# Fitting a minibinder to a Bacillota AAA ATPase

The site on this AAA ATPase from Bacillota posed a mixed chemical problem: a binder had to cover nonpolar side chains on neighboring helices while accommodating the charged and polar groups around them.

The target, possibly a single domain of the protein: MRYSIQGLTLEETADYCTSRLKIAGCMNEVFTPSALTAIHTITGGILRSINNIAIASLMYSTVRKMQVVDEETVYQANIETGI

The starting 94-residue minibinder: MKSAIEEILEKVKEIIKKTKGKNLELAVMFIIIKGYPYALENLEDVKEFRRALKEILKGVEDEEVRRRLEKRIDRFFEMVFEEYEEELEEVYNQ

Modelled complex:
Amino acid sequence: MRYSIQGLTLEETADYCTSRLKIAGCMNEVFTPSALTAIHTITGGILRSINNIAIASLMYSTVRKMQVVDEETVYQANIETGI
Amino acid sequence: MKSAIEEILEKVKEIIKKTKGKNLELAVMFIIIKGYPYALENLEDVKEFRRALKEILKGVEDEEVRRRLEKRIDRFFEMVFEEYEEELEEVYNQ
């Protein structure tokens, strides 16, 4: 028997992140498309892991005064959080 | 407390209502993270901002979600203090 709903797809992961930021009032790009792909690759679409990496990436980019979260930032944040 | 901080707190309250406390973590943390530059310039504002955030989070009915948000907020302010430790310590020790 197989659990078929272990994680979001790439498209669902990107939609999740984008919709949450829109609810927060953000109308600008925050995660580049490659950053969203990296988030999905690292997390396998597991919602709790998506939150962990996306939030860590935001924190990391903000203290470094970056305008957007790019792919490199996601991988750097993942190294520091140790999912 | 400045009007920018009050606006950030109002946005957090709105998110909690709109989502009914569900799947709100990324949205809430985004608002907090983007708001911290305004709070960082004054240590008392930072402490009050943190305190007010935790009070608003009592409106999150799911205890596990509320606890995760509180941990994320604490971690964020730890990162802020680590990055600007010398500057914040000077203000704190005055």

No binder here was made or tested, and all structures and binding effects were computed. A script chose the mutations, applying them each time to the best binder so far, called the template. Initially, the binder met the target mainly through helices 2 and 4.

## 1. Y36R

Binder Y36, in helix 2, had no steady contact with the target. When binding was assessed, Y36R was predicted to bind less strongly than the template.

The arginine found no lasting partner either. Elsewhere, binder N23 traded its backbone hydrogen bond with target R20 for packing, and binder E87 gained a salt bridge to target K65. These changes did not clearly explain the loss.

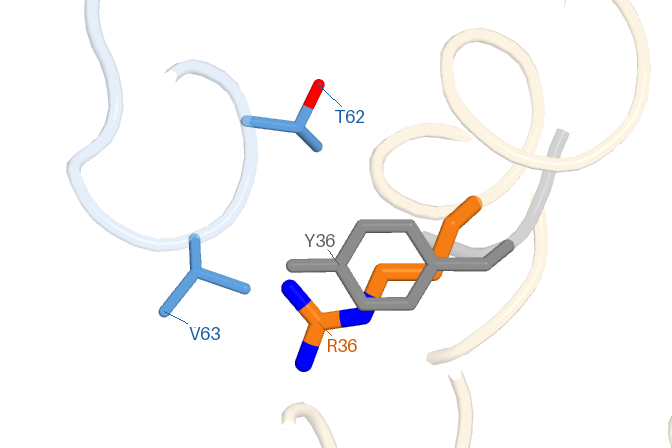
Y36R near target T62 and V63, with the old side chain gray, the new one orange and target residues blue. In every panel, a dashed line is a polar contact in that particular model; the text goes by what most predictions agree on, which may be fewer bonds.

## 2. E25D+Y36N

In helix 2, E25 grazed target N51 and I55, while Y36 lacked a steady partner. With E25D+Y36N, predicted binding got worse.

Neither new residue held a contact, and the binder adopted a different pose. Tyrosine 36 may have supported the binder's own structure, although the second mutation confounded that inference.

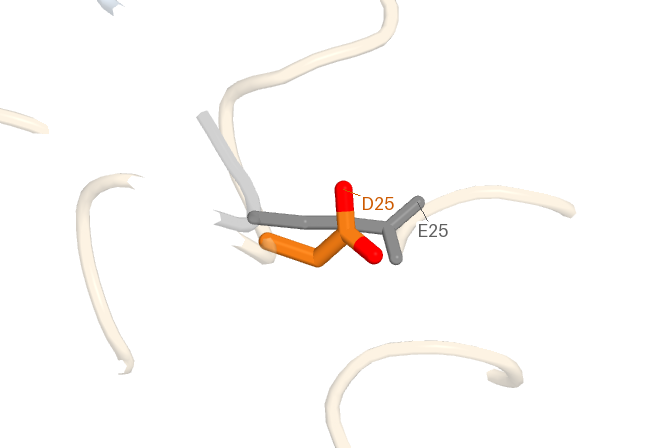
E25D, with the old binder laid onto the new pose and no target residue near enough to draw.

## 3. I33L

I33, in helix 2, rested against target L58, M59 and T62. The computed verdict on I33L was strongly detrimental.

Leucine still touched target L58 and M59 but met T62 through a backbone hydrogen bond. The pose shifted, and binder L26 exchanged target C17 and A54 for Y16 and I55. Leucine branches farther from the backbone than isoleucine, so shape was probably the difficulty.

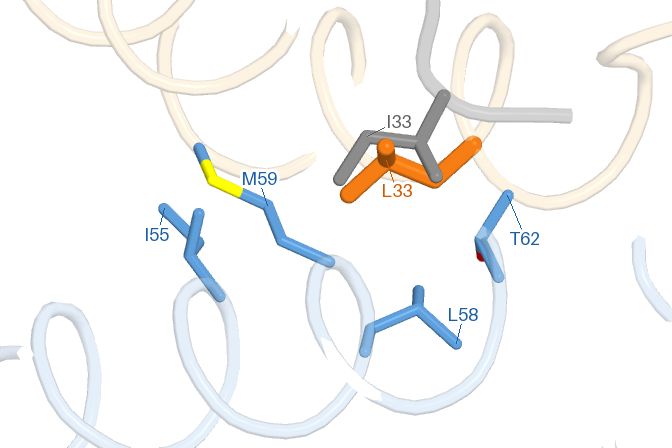
I33L beside target I55, L58, M59 and T62.

## 4. N23S+F30Y

In helix 2, N23 made a backbone hydrogen bond with target R20, and F30 sat among target L21, A24, C26, V30 and L58. In the prediction, N23S+F30Y seemed to help binding, and it became the template.

S23 packed against target Y16 and R20, while Y30 kept the ring's partners. Binder K22 gained a backbone hydrogen bond with target N51, though binder E64 lost its salt bridge to target R48. The smaller serine may have let the helix settle better, but neither mutation was tried alone.

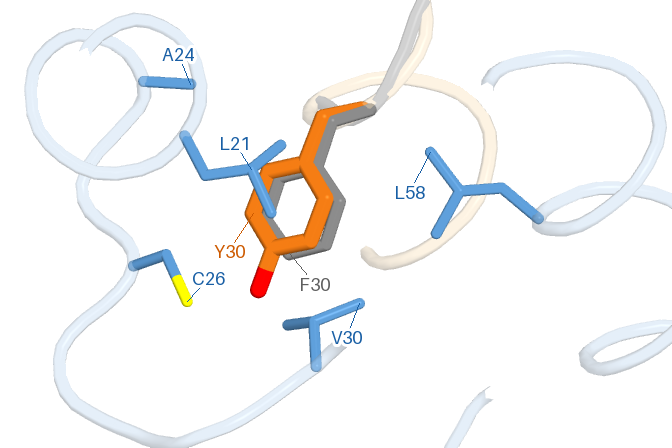
F30Y among target L21, A24, C26, V30 and L58.

## 5. E25M+E83F

E25 brushed target N51 and I55, and E83, in helix 4, lay against target V63. Modelled binding after E25M+E83F moved sharply downward.

M25 remained marginal, while F83 touched target V63 and K65. Replacing two carboxylates with nonpolar groups probably suited these partly polar edges poorly, though the blame could not be apportioned.

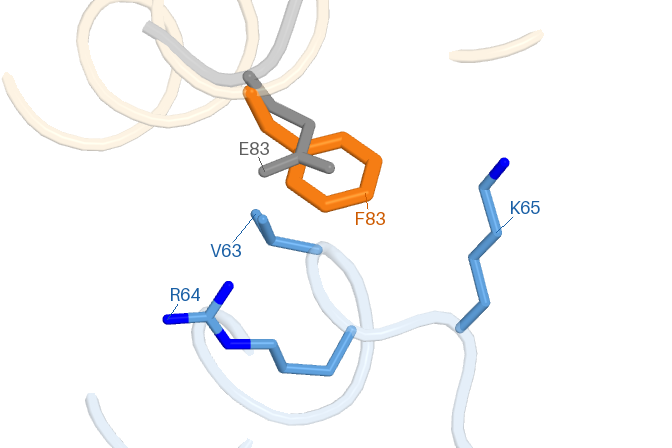
E83F beside target V63, R64 and K65.

## 6. R72K

R72, in helix 4, hydrogen-bonded to target N52 and leaned on target I55. On assessment, the R72K mutant was predicted to bind about as strongly as the template, which was retained.

Lysine preserved both interactions, presumably because it also carries a charged hydrogen-bond donor on a long aliphatic stem.

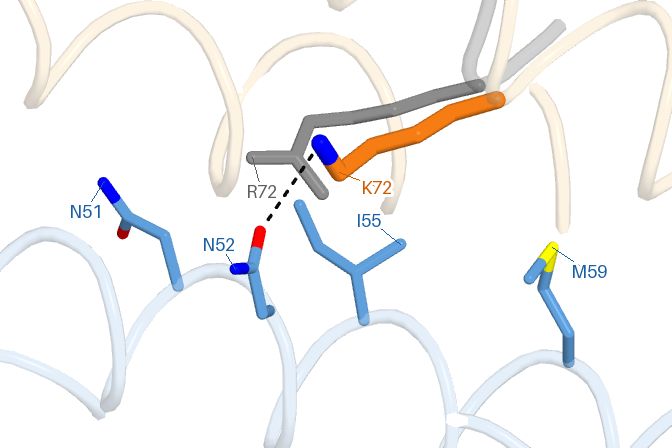
R72K with target N51, N52, I55 and M59.

## 7. I33V+F81L

I33 contacted target L58, M59 and T62, whereas F81, in helix 4, had no steady partner. For I33V+F81L, predicted binding stayed about where it was, and the template stood.

Valine kept the same neighbors, L81 stayed unengaged, and binder F76 reached target V63. Valine shares isoleucine's β-branch, which may explain why position 33 accepted it more readily than leucine.

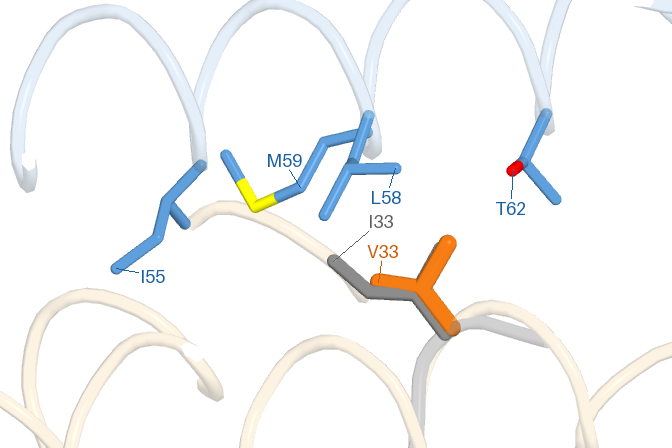
I33V against target I55, L58, M59 and T62.

## 8. I31L+R75Y

I31, in helix 2, touched target A24, and R75, in helix 4, scarcely reached target M59. The prediction judged I31L+R75Y detrimental.

L31 kept its contact and Y75 settled on target M59, but binder E83 lost target V63. The ring may have disturbed helix 4's seating, or the altered branching at position 31 may have been responsible.

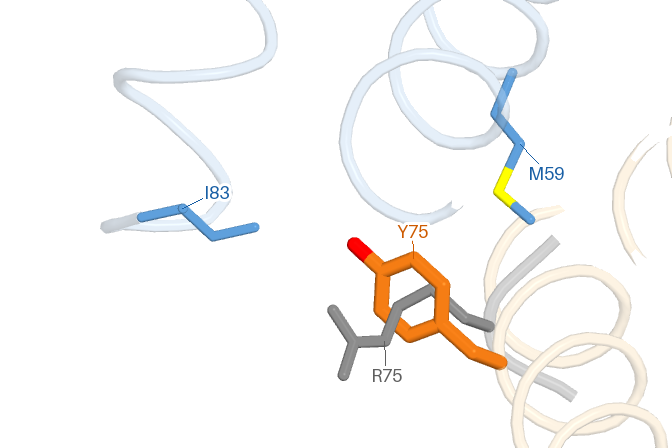
R75Y near target M59 and I83.

## 9. K22D+A27M

In helix 2, K22 touched target L47, made a backbone hydrogen bond with target N51, and lay near the like charge of target R48. A27 only grazed target R20 and A24. K22D+A27M appeared to improve computed binding and became the template.

D22 kept the hydrogen bond and formed a salt bridge with target R48. M27 spread across target R20, I23 and A24, while binder L26 exchanged target C17, R20 and A54 for Y16. Turning repulsion into attraction and filling spare room were both plausible causes, but they were not separated.

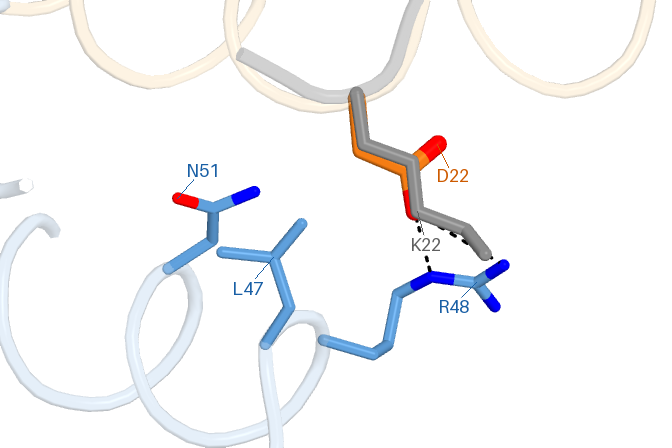
K22D beside target L47, R48 and N51.

## 10. I15L+I33V

I15, in helix 1, rested on target I23, and I33 on target L58, M59 and T62. After I15L+I33V, modelled binding moved neither up nor down appreciably, so neither mutation was kept.

V33 retained its partners, while L15 merely brushed target I23 and A24. The helix 1 contact therefore seemed peripheral.

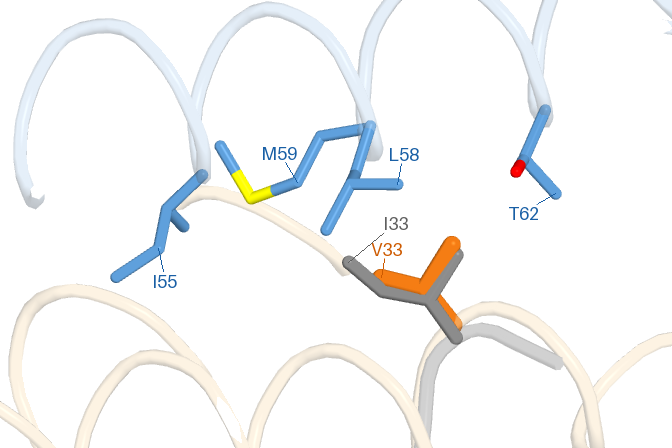
I33V with target I55, L58, M59 and T62.

## 11. R72K

In the current template, R72 still hydrogen-bonded to target N52 and touched target I55. Assessed in this background, R72K was predicted to bind more strongly and was carried forward.

K72 kept those interactions and added packing against target N52 and I83. Binder R75 also reached target I83 and hydrogen-bonded to the backbone of target T81. Since R72K had been neutral earlier, K22D+A27M had perhaps positioned helix 4 to benefit from the slimmer side chain.

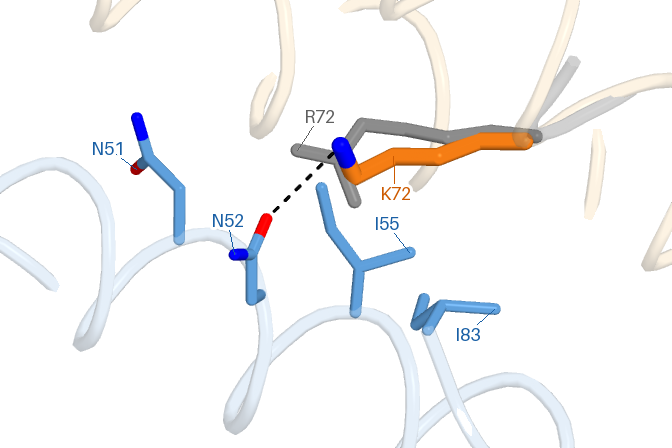
R72K among target N51, N52, I55 and I83.

## 12. E7Q+R75L

E7, in helix 1, had no steady target partner. R75 lay against target T81 and I83, hydrogen-bonding to the former's backbone. As for E7Q+R75L, predicted binding stayed roughly level, and the template was unchanged.

Q7 remained unengaged, and L75 packed against target M59 and I83. Nonpolar contact may have compensated for the lost hydrogen bond.

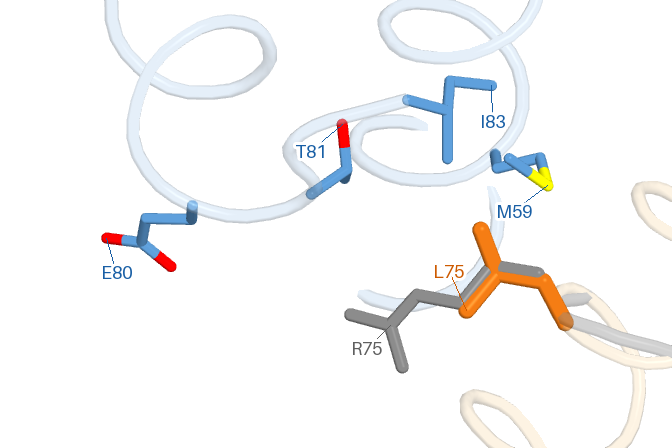
R75L near target M59, E80, T81 and I83.

## 13. L26F+F76R

L26, in helix 2, touched target Y16 and L21, and F76, in helix 4, covered target M59. The computed verdict on L26F+F76R was unfavorable.

F26 added target C17, R20, F31, N51 and A54 to its neighbors, while R76 left target M59 and hydrogen-bonded to target T62. Binder I33 and K72 both lost some packing. Crowding at position 26 or loss of nonpolar cover at 76 could have outweighed the new contacts.

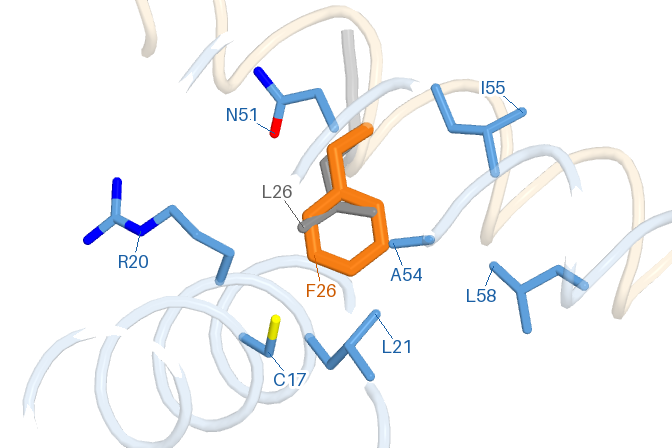
L26F among target C17, R20, L21, N51, A54, I55 and L58.

## 14. L26K+Y30I

L26 lay on target Y16 and L21, and Y30 on target L21, A24, C26 and L58. L26K+Y30I seemed to hurt predicted binding severely.

K26 contacted target Y16, R20 and N51 but left L21, and I30 no longer reached target L58. Binder D22 lost its backbone hydrogen bond, and binder S23 its packing. A positive charge beside target R20 and the missing ring were both likely liabilities.

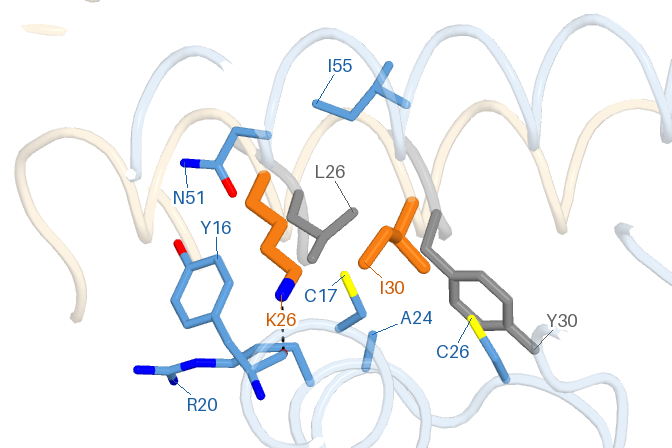
L26K+Y30I with target Y16, C17, R20, A24, C26, N51 and I55.

## 15. I33V+V80A

I33 met target L58, M59 and T62, while V80, in helix 4, skimmed target V63. Modelled binding after I33V+V80A moved little either way, leaving the template in place.

Both replacements preserved those contacts, and binder M29 gained target M59. Position 80 was probably too marginal for trimming to matter.

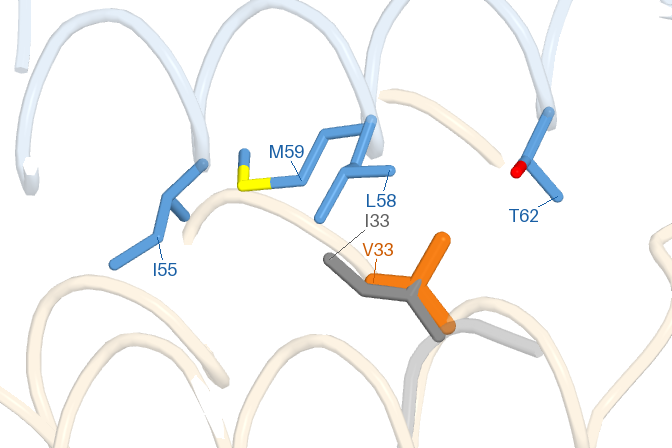
I33V beside target I55, L58, M59 and T62.

## 16. I33V

I33, still against target L58, M59 and T62, was next mutated alone. The I33V mutant was expected from computation to bind about as strongly as the template and was not adopted.

Valine held the same partners, while binder I15 reached target I23 and binder M29 reached target M59. Isoleucine's extra carbon appeared dispensable.

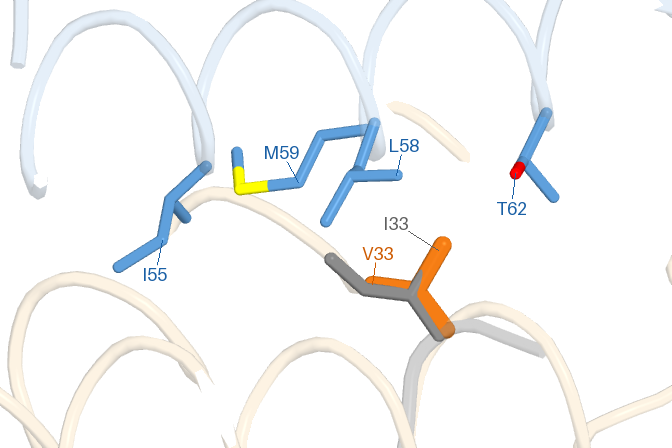
I33V near target I55, L58, M59 and T62.

## 17. R75K+M79Q

In helix 4, R75 engaged target T81 and I83, and M79 lay across target M59, V63 and T81. With R75K+M79Q, predicted binding worsened.

K75 held no steady contact, Q79 only grazed target M59, and binder K72 and E83 lost packing too. Polar glutamine probably replaced methionine poorly on this largely nonpolar patch, although the lysine may have contributed.

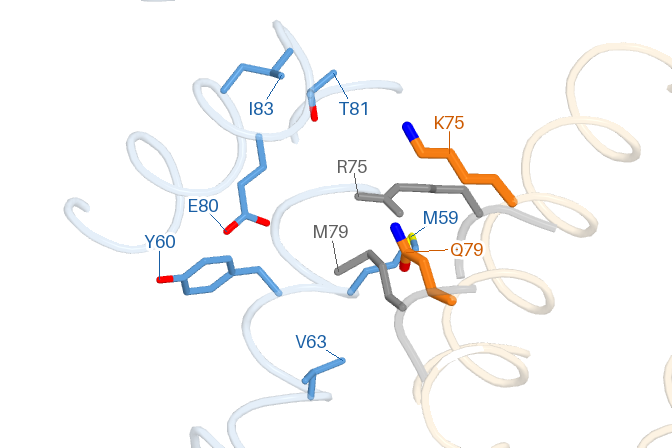
R75K+M79Q near target M59, Y60, V63, E80, T81 and I83.

## 18. E25Y+R68S

E25 lightly touched target N51 and I55, while R68, in helix 4, lay against target R48 despite their like charges. E25Y+R68S was judged detrimental to predicted binding.

Y25 packed against target N51, and S68 had no lasting contact. Binder S23 gained a hydrogen bond to target R20 but left Y16, and binder K72 lost packing with target N52 and I83. Those losses may have outweighed any relief of repulsion.

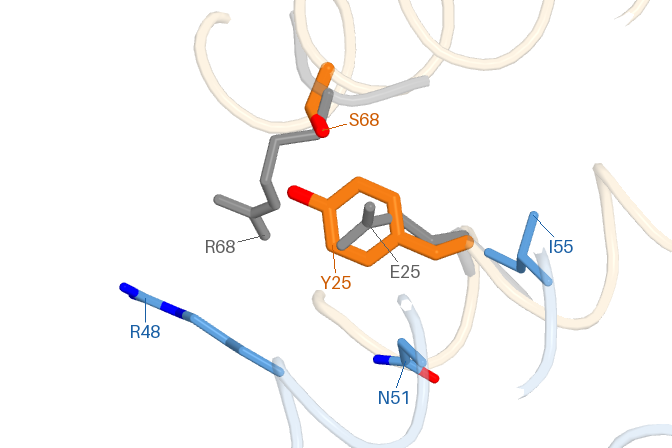
E25Y+R68S with target R48, N51 and I55.

## 19. V46I

V46, in helix 3, made no steady target contact. V46I seemed neutral for modelled binding and was not kept.

Isoleucine likewise stayed clear of the target, so this conservative mutation probably left the interface undisturbed.

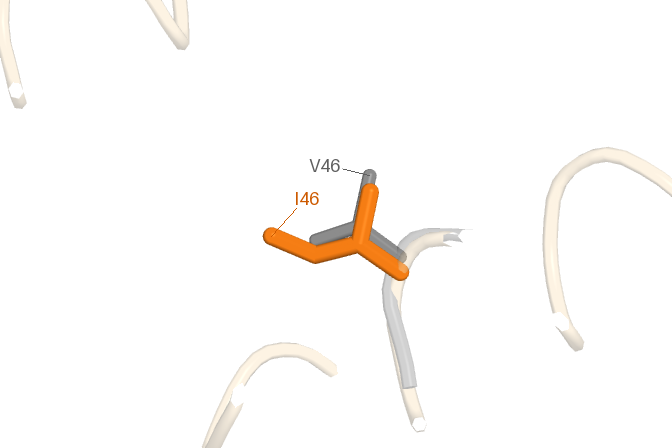
V46I, with no target residue close enough to draw.

## The final design and what the predictions favored

The best design came from mutant 11 and carried K22D+N23S+A27M+F30Y+R72K. Its interface was modelled with confidence, and its predicted binding was far better than the starting design's.

Final sequence: MKSAIEEILEKVKEIIKKTKGDSLELMVMYIIIKGYPYALENLEDVKEFRRALKEILKGVEDEEVRRRLEKKIDRFFEMVFEEYEEELEEVYNQ

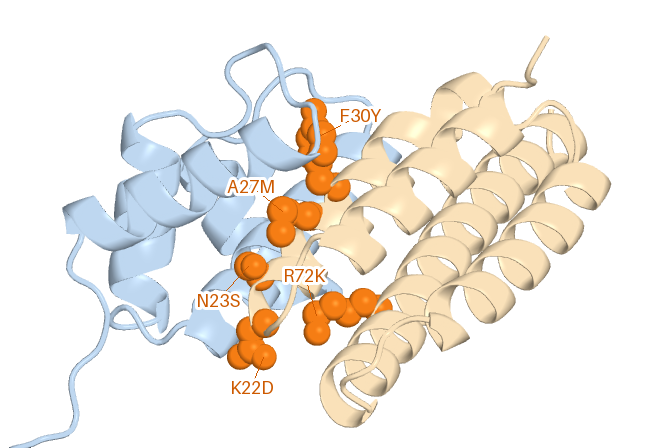
The final complex, with the target pale blue, the binder pale orange and side chains that differ from the start as orange spheres.

On binder helix 2, the predictions favored an acid at 22 facing target R48, a small residue at 23, leucine at 26, methionine at 27 across target R20, I23 and A24, and an aromatic ring at 30 reaching target L58. These preferences all came from paired mutations. Single mutations showed that position 33 suited β-branched isoleucine or valine far better than leucine.

On binder helix 4, they favored lysine at 72 beside target N52, once positions 22 and 27 had changed. Position 75 accepted arginine or leucine, and the better designs kept nonpolar residues at 76 and 79 over target M59.

The predictions argued against replacing binder Y36, despite its lack of steady contact. They also disfavored combinations that replaced binder E25 or E83, put bulk or positive charge at 26, or brought polar side chains to 76 or 79.